The target is a CTP/GMP synthase operon protein from Halobacteria, and the sequence used here may be a single domain of it.

Target sequence: MQVIVAGADESEIADPIDAEGHDVTAIDVADGTSLADAGIENTDVYLLTEMAQATSIAVAKDHNPDVRVVVYAEGSLPEFATRQADLVIDPALLDPEAVAEELA

The site comprises a short β-strand, the loops around it and parts of the neighboring helices. The binder is a nanobody, numbered sequentially along its chain rather than by an antibody convention.

Starting nanobody: QVQLVESGGGLVQAGGSLRLSCAASGRTFEIYYAAWFRRAPGKEREFVAAIIRDAGRTYYTDSVKGRFTISRDHAKNTVSLQMNSLRPEDTAVYYCAAILDERYITLEGLSWGQGTRVTVSA

This is the structural model for those sequences.
Amino acid sequence: MQVIVAGADESEIADPIDAEGHDVTAIDVADGTSLADAGIENTDVYLLTEMAQATSIAVAKDHNPDVRVVVYAEGSLPEFATRQADLVIDPALLDPEAVAEELA
Amino acid sequence: QVQLVESGGGLVQAGGSLRLSCAASGRTFEIYYAAWFRRAPGKEREFVAAIIRDAGRTYYTDSVKGRFTISRDHAKNTVSLQMNSLRPEDTAVYYCAAILDERYITLEGLSWGQGTRVTVSA
Repeated sequence: MQVIVAGADESEIADPIDAEGHDVTAIDVADGTSLADAGIENTDVYLLTEMAQATSIAVAKDHNPDVRVVVYAEGSLPEFATRQADLVIDPALLDPEAVAEELA
Repeated sequence: QVQLVESGGGLVQAGGSLRLSCAASGRTFEIYYAAWFRRAPGKEREFVAAIIRDAGRTYYTDSVKGRFTISRDHAKNTVSLQMNSLRPEDTAVYYCAAILDERYITLEGLSWGQGTRVTVSA
């Protein structure tokens, strides 16, 4: 699968996703330009690691309506984004390796 | 809405074993995520083990891998934690927790039990 990991990735979830054999592109700030440059149009999973960047979910869906959206971050997903996310996980409940295995 | 009741705690000698059980009652046993957490004296509550779906995958914190096994008993509607090779540092109150909504594996979505005490003597 092709996966974009967006945000600071404090839990380092990009590493176990790469280890499962997926193609991982990491970006810090997700906007229309960075998502396009990262290949969002051909991406299977958009994985957001920061709740503060939740508006990027809509941008990702605009470029790729079929992309699966996973949020892996502490805190609460803002109300405007809850319907757009397919999976929301608090790092306290599943570690990065467990999440990487569930993506397959 | 789901009520969780833990049992099986007690005093055990180091190297011994205990089996904790968590009974879920109320409206449903369509539990997506079930987990055990523990709180040792003077420490924050920490994750121990989780099981996803009925025959799903299991996950463990590093310090218990190979010693603890989480499982489900569909017939009894219970989640269990088999604890082997117990160490004094495993001494804690153990809590069962569950989530019903598969899209939101979040702290806000957890239902919690009241806890069962496990004491491991040297």

In the starting complex, the nanobody's CDR3 pairs with the target backbone at V88 and D90. Its CDR1 residue Y33 rests on target L93 and L94 and hydrogen-bonds to the L93 backbone, while CDR2 faces the target helix bearing A98, E101 and E102. All structures and binding effects described here are computational predictions, not measurements. Each variant is compared with the reference, the best design up to that point.

## Variant 1: position 105

I105->L in CDR3 gives a better predicted binder and becomes the reference. Both residues form backbone hydrogen bonds with target V88 and D90 and lie against I89, but leucine touches target L94 where isoleucine touches L93. Nanobody F37 also loses its contact with L93. Moving the side-chain branch away from the backbone may improve the fit to this hydrophobic patch.

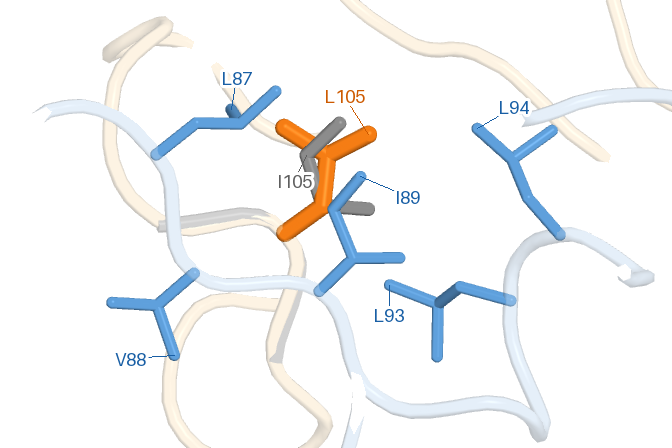
I105->L beside target L87, V88, I89, L93 and L94, with the old side chain gray, the new one orange and target residues blue. Each close-up shows one of several predicted models, with close polar atoms joined by dashes; some don't hold up in repeat predictions, and the text doesn't count them.

## Variant 2: position 110

The calculation disfavors L110->F in CDR3, so leucine stays. Either side chain meets target L93, but with phenylalanine, CDR2 loses contacts with target E101 and E102, including the hydrogen bond from Y59. The larger ring may shift how the nanobody sits.

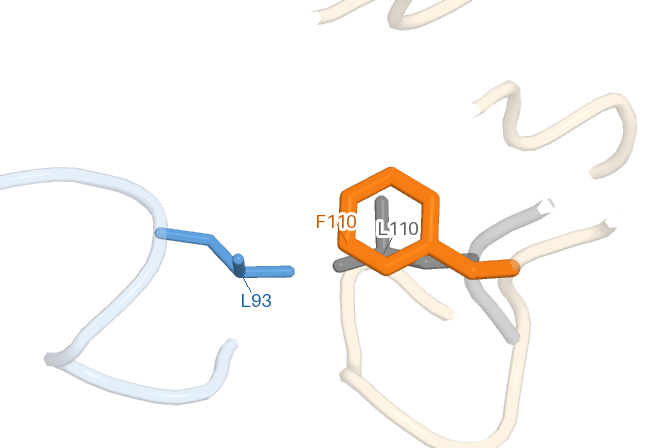
L110->F with target L93.

## Variant 3: positions 105 and 108

L105->V + E108->V is a much poorer predicted binder and is set aside. V105 keeps the backbone pairing but, like isoleucine, contacts target L93 instead of L94. V108 gives up a marginal contact with target S76. Elsewhere, target E102 gains a salt bridge with nanobody R53 and loses its hydrogen bond with Y59. The return of β-branching at 105 is a plausible cost, though the two substitutions cannot be separated.

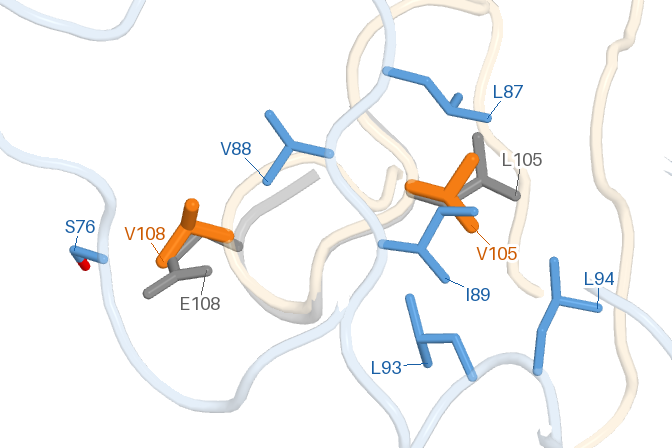
L105->V + E108->V near target S76, I89, L93 and L94.

## Variant 4: position 106

T106->K is disfavored, leaving the reference unchanged. Lysine preserves threonine's contact with target V88, adds a salt bridge to D90 and hydrogen-bonds to the backbone of A73 and G75. However, nanobody E108 now lies near the similarly charged D90. That repulsion, or the cost of ordering a long charged side chain, may outweigh the new bonds.

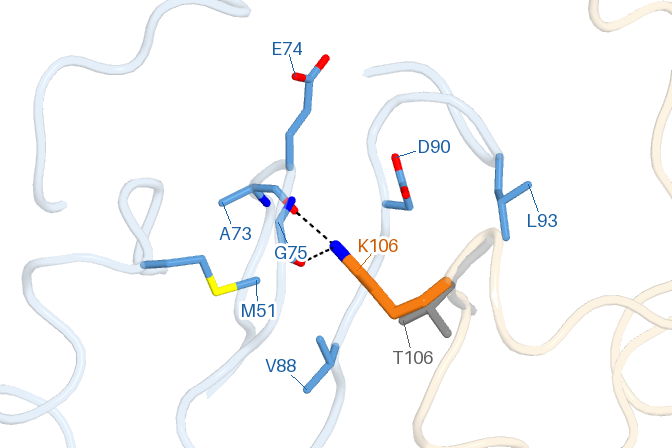
T106->K among target A73, G75, V88 and D90.

## Variant 5: positions 53 and 105

Combining R53->I + L105->I yields a poorer predicted binder, and neither is kept. Position 53 has no persistent target contact with either residue, while I105 again trades target L94 for L93. The result agrees with variant 1, although an effect of position 53 cannot be excluded.

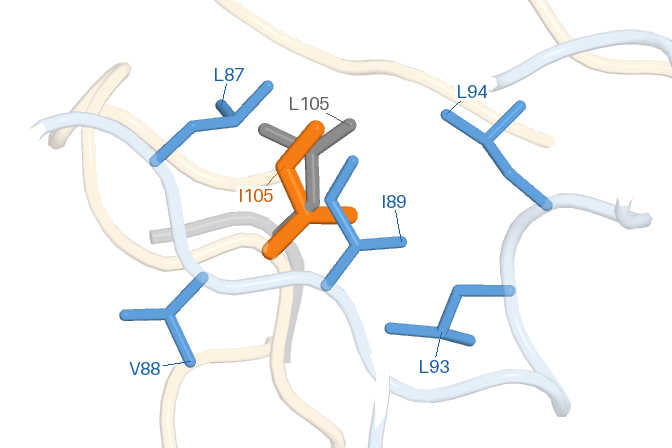
L105->I beside target V88, I89, L93 and L94.

## Variant 6: positions 103 and 104

R103->N + Y104->R is favored by the calculation, and both enter the reference. N103 retains the backbone pairing with target V88 but lacks R103's hydrogen bond to the A85 backbone. R104 now bonds to the backbone of both T82 and A85 and still lies against V88, though tyrosine's packing on T82 is gone. Arginine's several hydrogen-bond donors suit exposed carbonyls, which may explain the gain, but neither substitution is tested alone here.

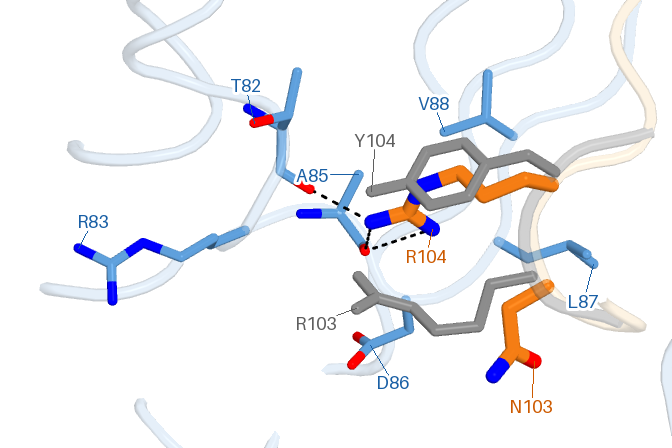
R103->N + Y104->R near target T82, A85, D86 and V88.

## Variant 7: position 104

With R104->Q, the nanobody is a poorer predicted binder, so arginine is retained. Glutamine still touches target V88 but makes neither hydrogen bond to the T82 and A85 backbone. An added contact between nanobody Y59 and target E102 does not compensate, suggesting that those bonds matter.

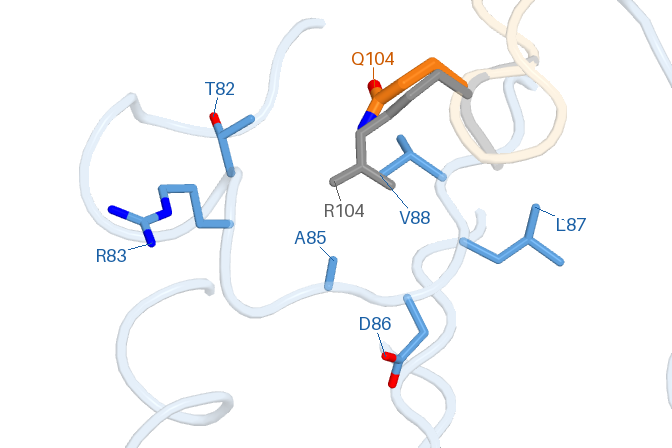
R104->Q with target T82, A85 and V88.

## Variant 8: position 109

The calculation favors G109->N in CDR3, and it is carried forward. Neither residue engages the target consistently, so the contacts do not explain the gain. Replacing a flexible glycine might help the loop hold its shape.

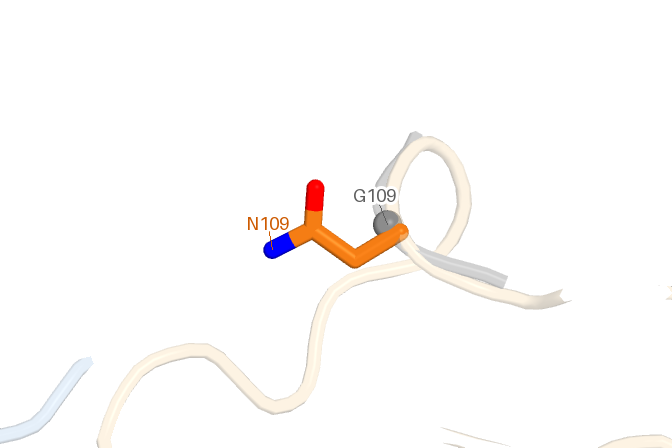
G109->N, with no target residue near enough to be drawn.

## Variant 9: position 105

L105->I on its own is strongly disfavored, and leucine remains. The backbone pairing survives, but the side chain once more moves from target L94 to L93. A hydrogen bond gained between nanobody E108 and target S76 does not offset the change. Because the two residues are isomers, the preference probably reflects shape.

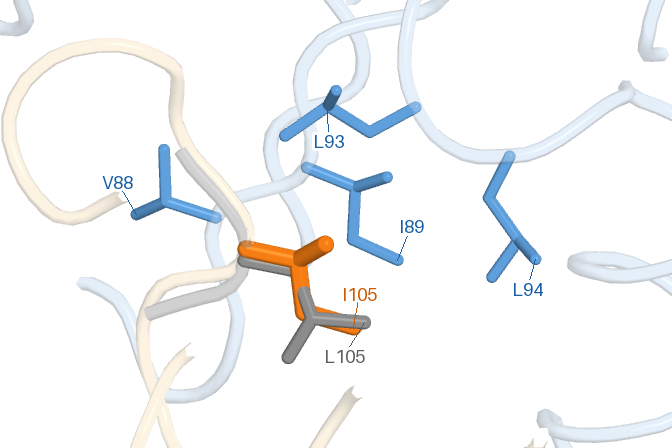
L105->I against target V88, I89, L93 and L94.

## Variant 10: position 105

L105->F leaves predicted binding about the same, and the reference stands. Phenylalanine reproduces leucine's backbone bonds and its contacts with target I89 and L94, while nanobody R57 gains a hydrogen bond to the target backbone at E101. The position appears to accept a larger hydrophobic residue that is not β-branched.

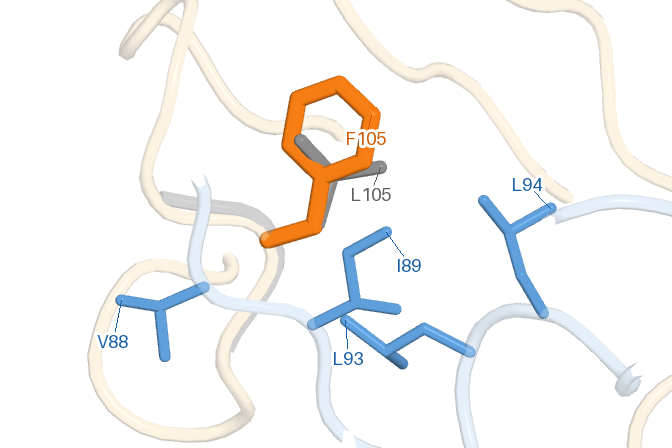
L105->F against target V88, I89, L93 and L94.

## Variant 11: position 103

N103->S produces a far poorer predicted binder and is dropped. Serine makes the same backbone hydrogen bond with target V88, and nanobody E108 gains a bond to target S76, so the contacts leave the loss unexplained. Asparagine may support the local conformation of CDR3.

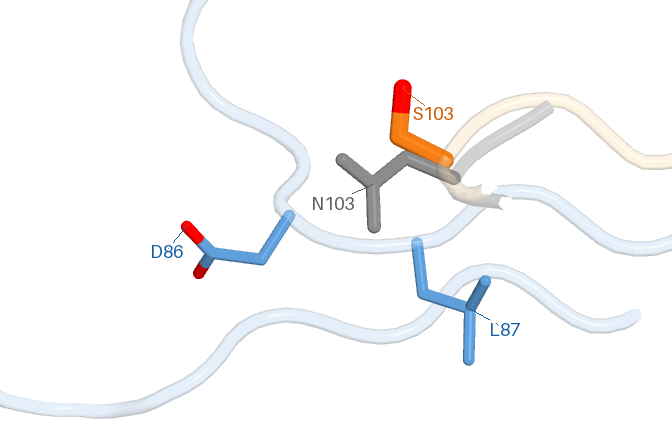
N103->S beside target D86 and L87.

## Variant 12: positions 59 and 103

Y59->W + N103->G is heavily disfavored, and the reference is unchanged. Tryptophan covers target L94 and A98 as tyrosine does, but loses the hydrogen bond to E102. Glycine maintains the backbone pairing with target V88, yet removes the asparagine preferred in variant 11. Either substitution, or both, could be responsible.

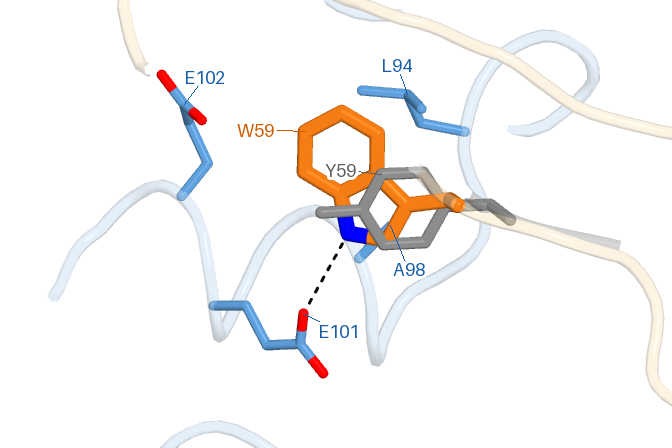
Y59->W with target L94, A98, E101 and E102.

## Variant 13: position 55

A55->S in CDR2 is a better predicted binder and becomes the reference. Alanine makes no lasting target contact, whereas serine hydrogen-bonds to target E102, and nanobody Y59 now also packs against that glutamate. A small hydroxyl group seems well suited to engaging the carboxylate without crowding its other partners.

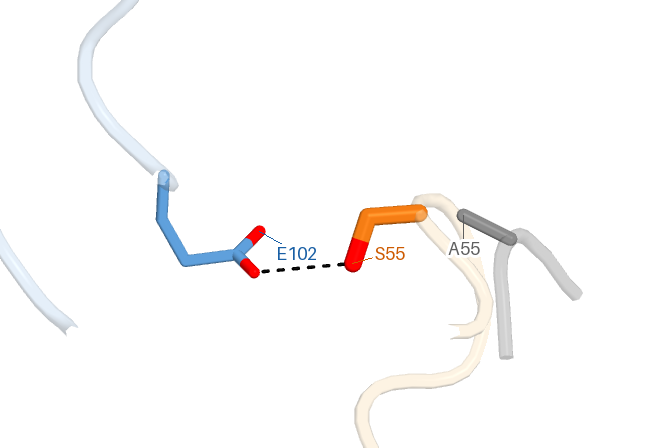
A55->S with target E102.

## Variant 14: positions 104 and 106

The pair R104->L + T106->M is disfavored and is not adopted. Both new side chains maintain contact with target V88, but leucine cannot make arginine's hydrogen bonds to the T82 and A85 backbone. That loss echoes variant 7 and is a likely cause, while methionine's share is unknown.

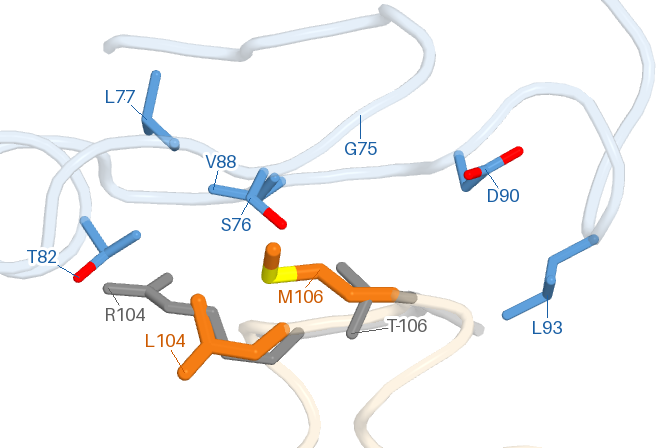
R104->L + T106->M near target S76, T82, V88 and D90.

## Variant 15: position 106

T106->N makes a much poorer predicted binder, so threonine stays. Where threonine sits against target V88, asparagine only grazes V88, D90 and L93. Its polar amide is probably a poor replacement for threonine's methyl group on this nonpolar surface.

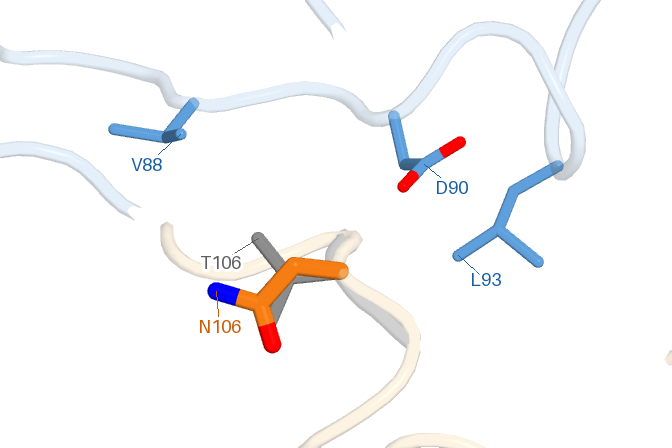
T106->N beside target V88, D90 and L93.

## Variant 16: position 52

The calculation strongly disfavors I52->K in CDR2, and isoleucine is kept. Lysine forms a salt bridge with target E102 but abandons L94. E102 in turn loses its hydrogen bond with nanobody S55 and its packing against Y59. The new charge pair appears to be worth less than the contacts it displaces.

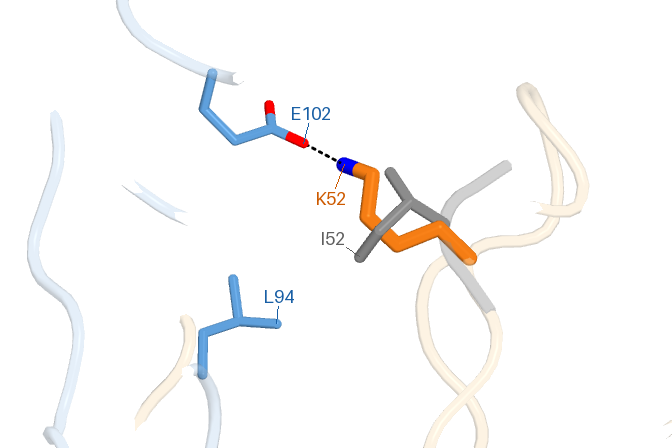
I52->K with target L94 and E102.

## The resulting design and the target's preferences

The best design overall is variant 13, a far better predicted binder than the start, with a confidently modelled interface. It carries A55->S + R103->N + Y104->R + I105->L + G109->N.

Final nanobody: QVQLVESGGGLVQAGGSLRLSCAASGRTFEIYYAAWFRRAPGKEREFVAAIIRDSGRTYYTDSVKGRFTISRDHAKNTVSLQMNSLRPEDTAVYYCAAILDENRLTLENLSWGQGTRVTVSA

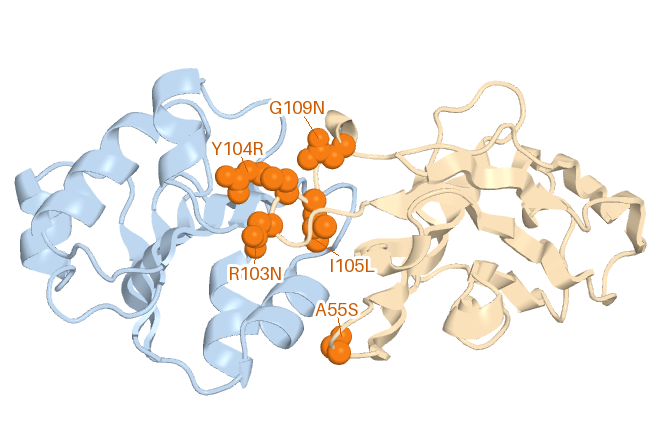
The final complex, with the target pale blue, the nanobody pale orange and side chains that differ from the start as orange spheres.

The predictions favor a CDR3 that pairs with the target backbone at V88 and D90 through positions 103 and 105. They prefer leucine or phenylalanine at 105 against target I89, although its L94 contact is absent from the final model. Arginine at 104 reaches the backbone of target T82 and A85, and a compact threonine at 106 rests on V88. Asparagine is favored at 103 and 109 for reasons the contacts do not reveal.

Around this pairing, nanobody Y33, I52, Y59, L107 and L110 cover the hydrophobic patch at target L93 and L94, though Y33 and L107 are never varied. At the acidic helix, the favored design offers the hydroxyls of S55 and Y59 to E102 and the charge of R57 to E101. The predictions argue against β-branching at 105, very small residues at 103, loss of the hydrogen bonds from 104, asparagine at 106 and phenylalanine at 110. They also disfavor lysine at 52 or 106, even though each forms a salt bridge with the target.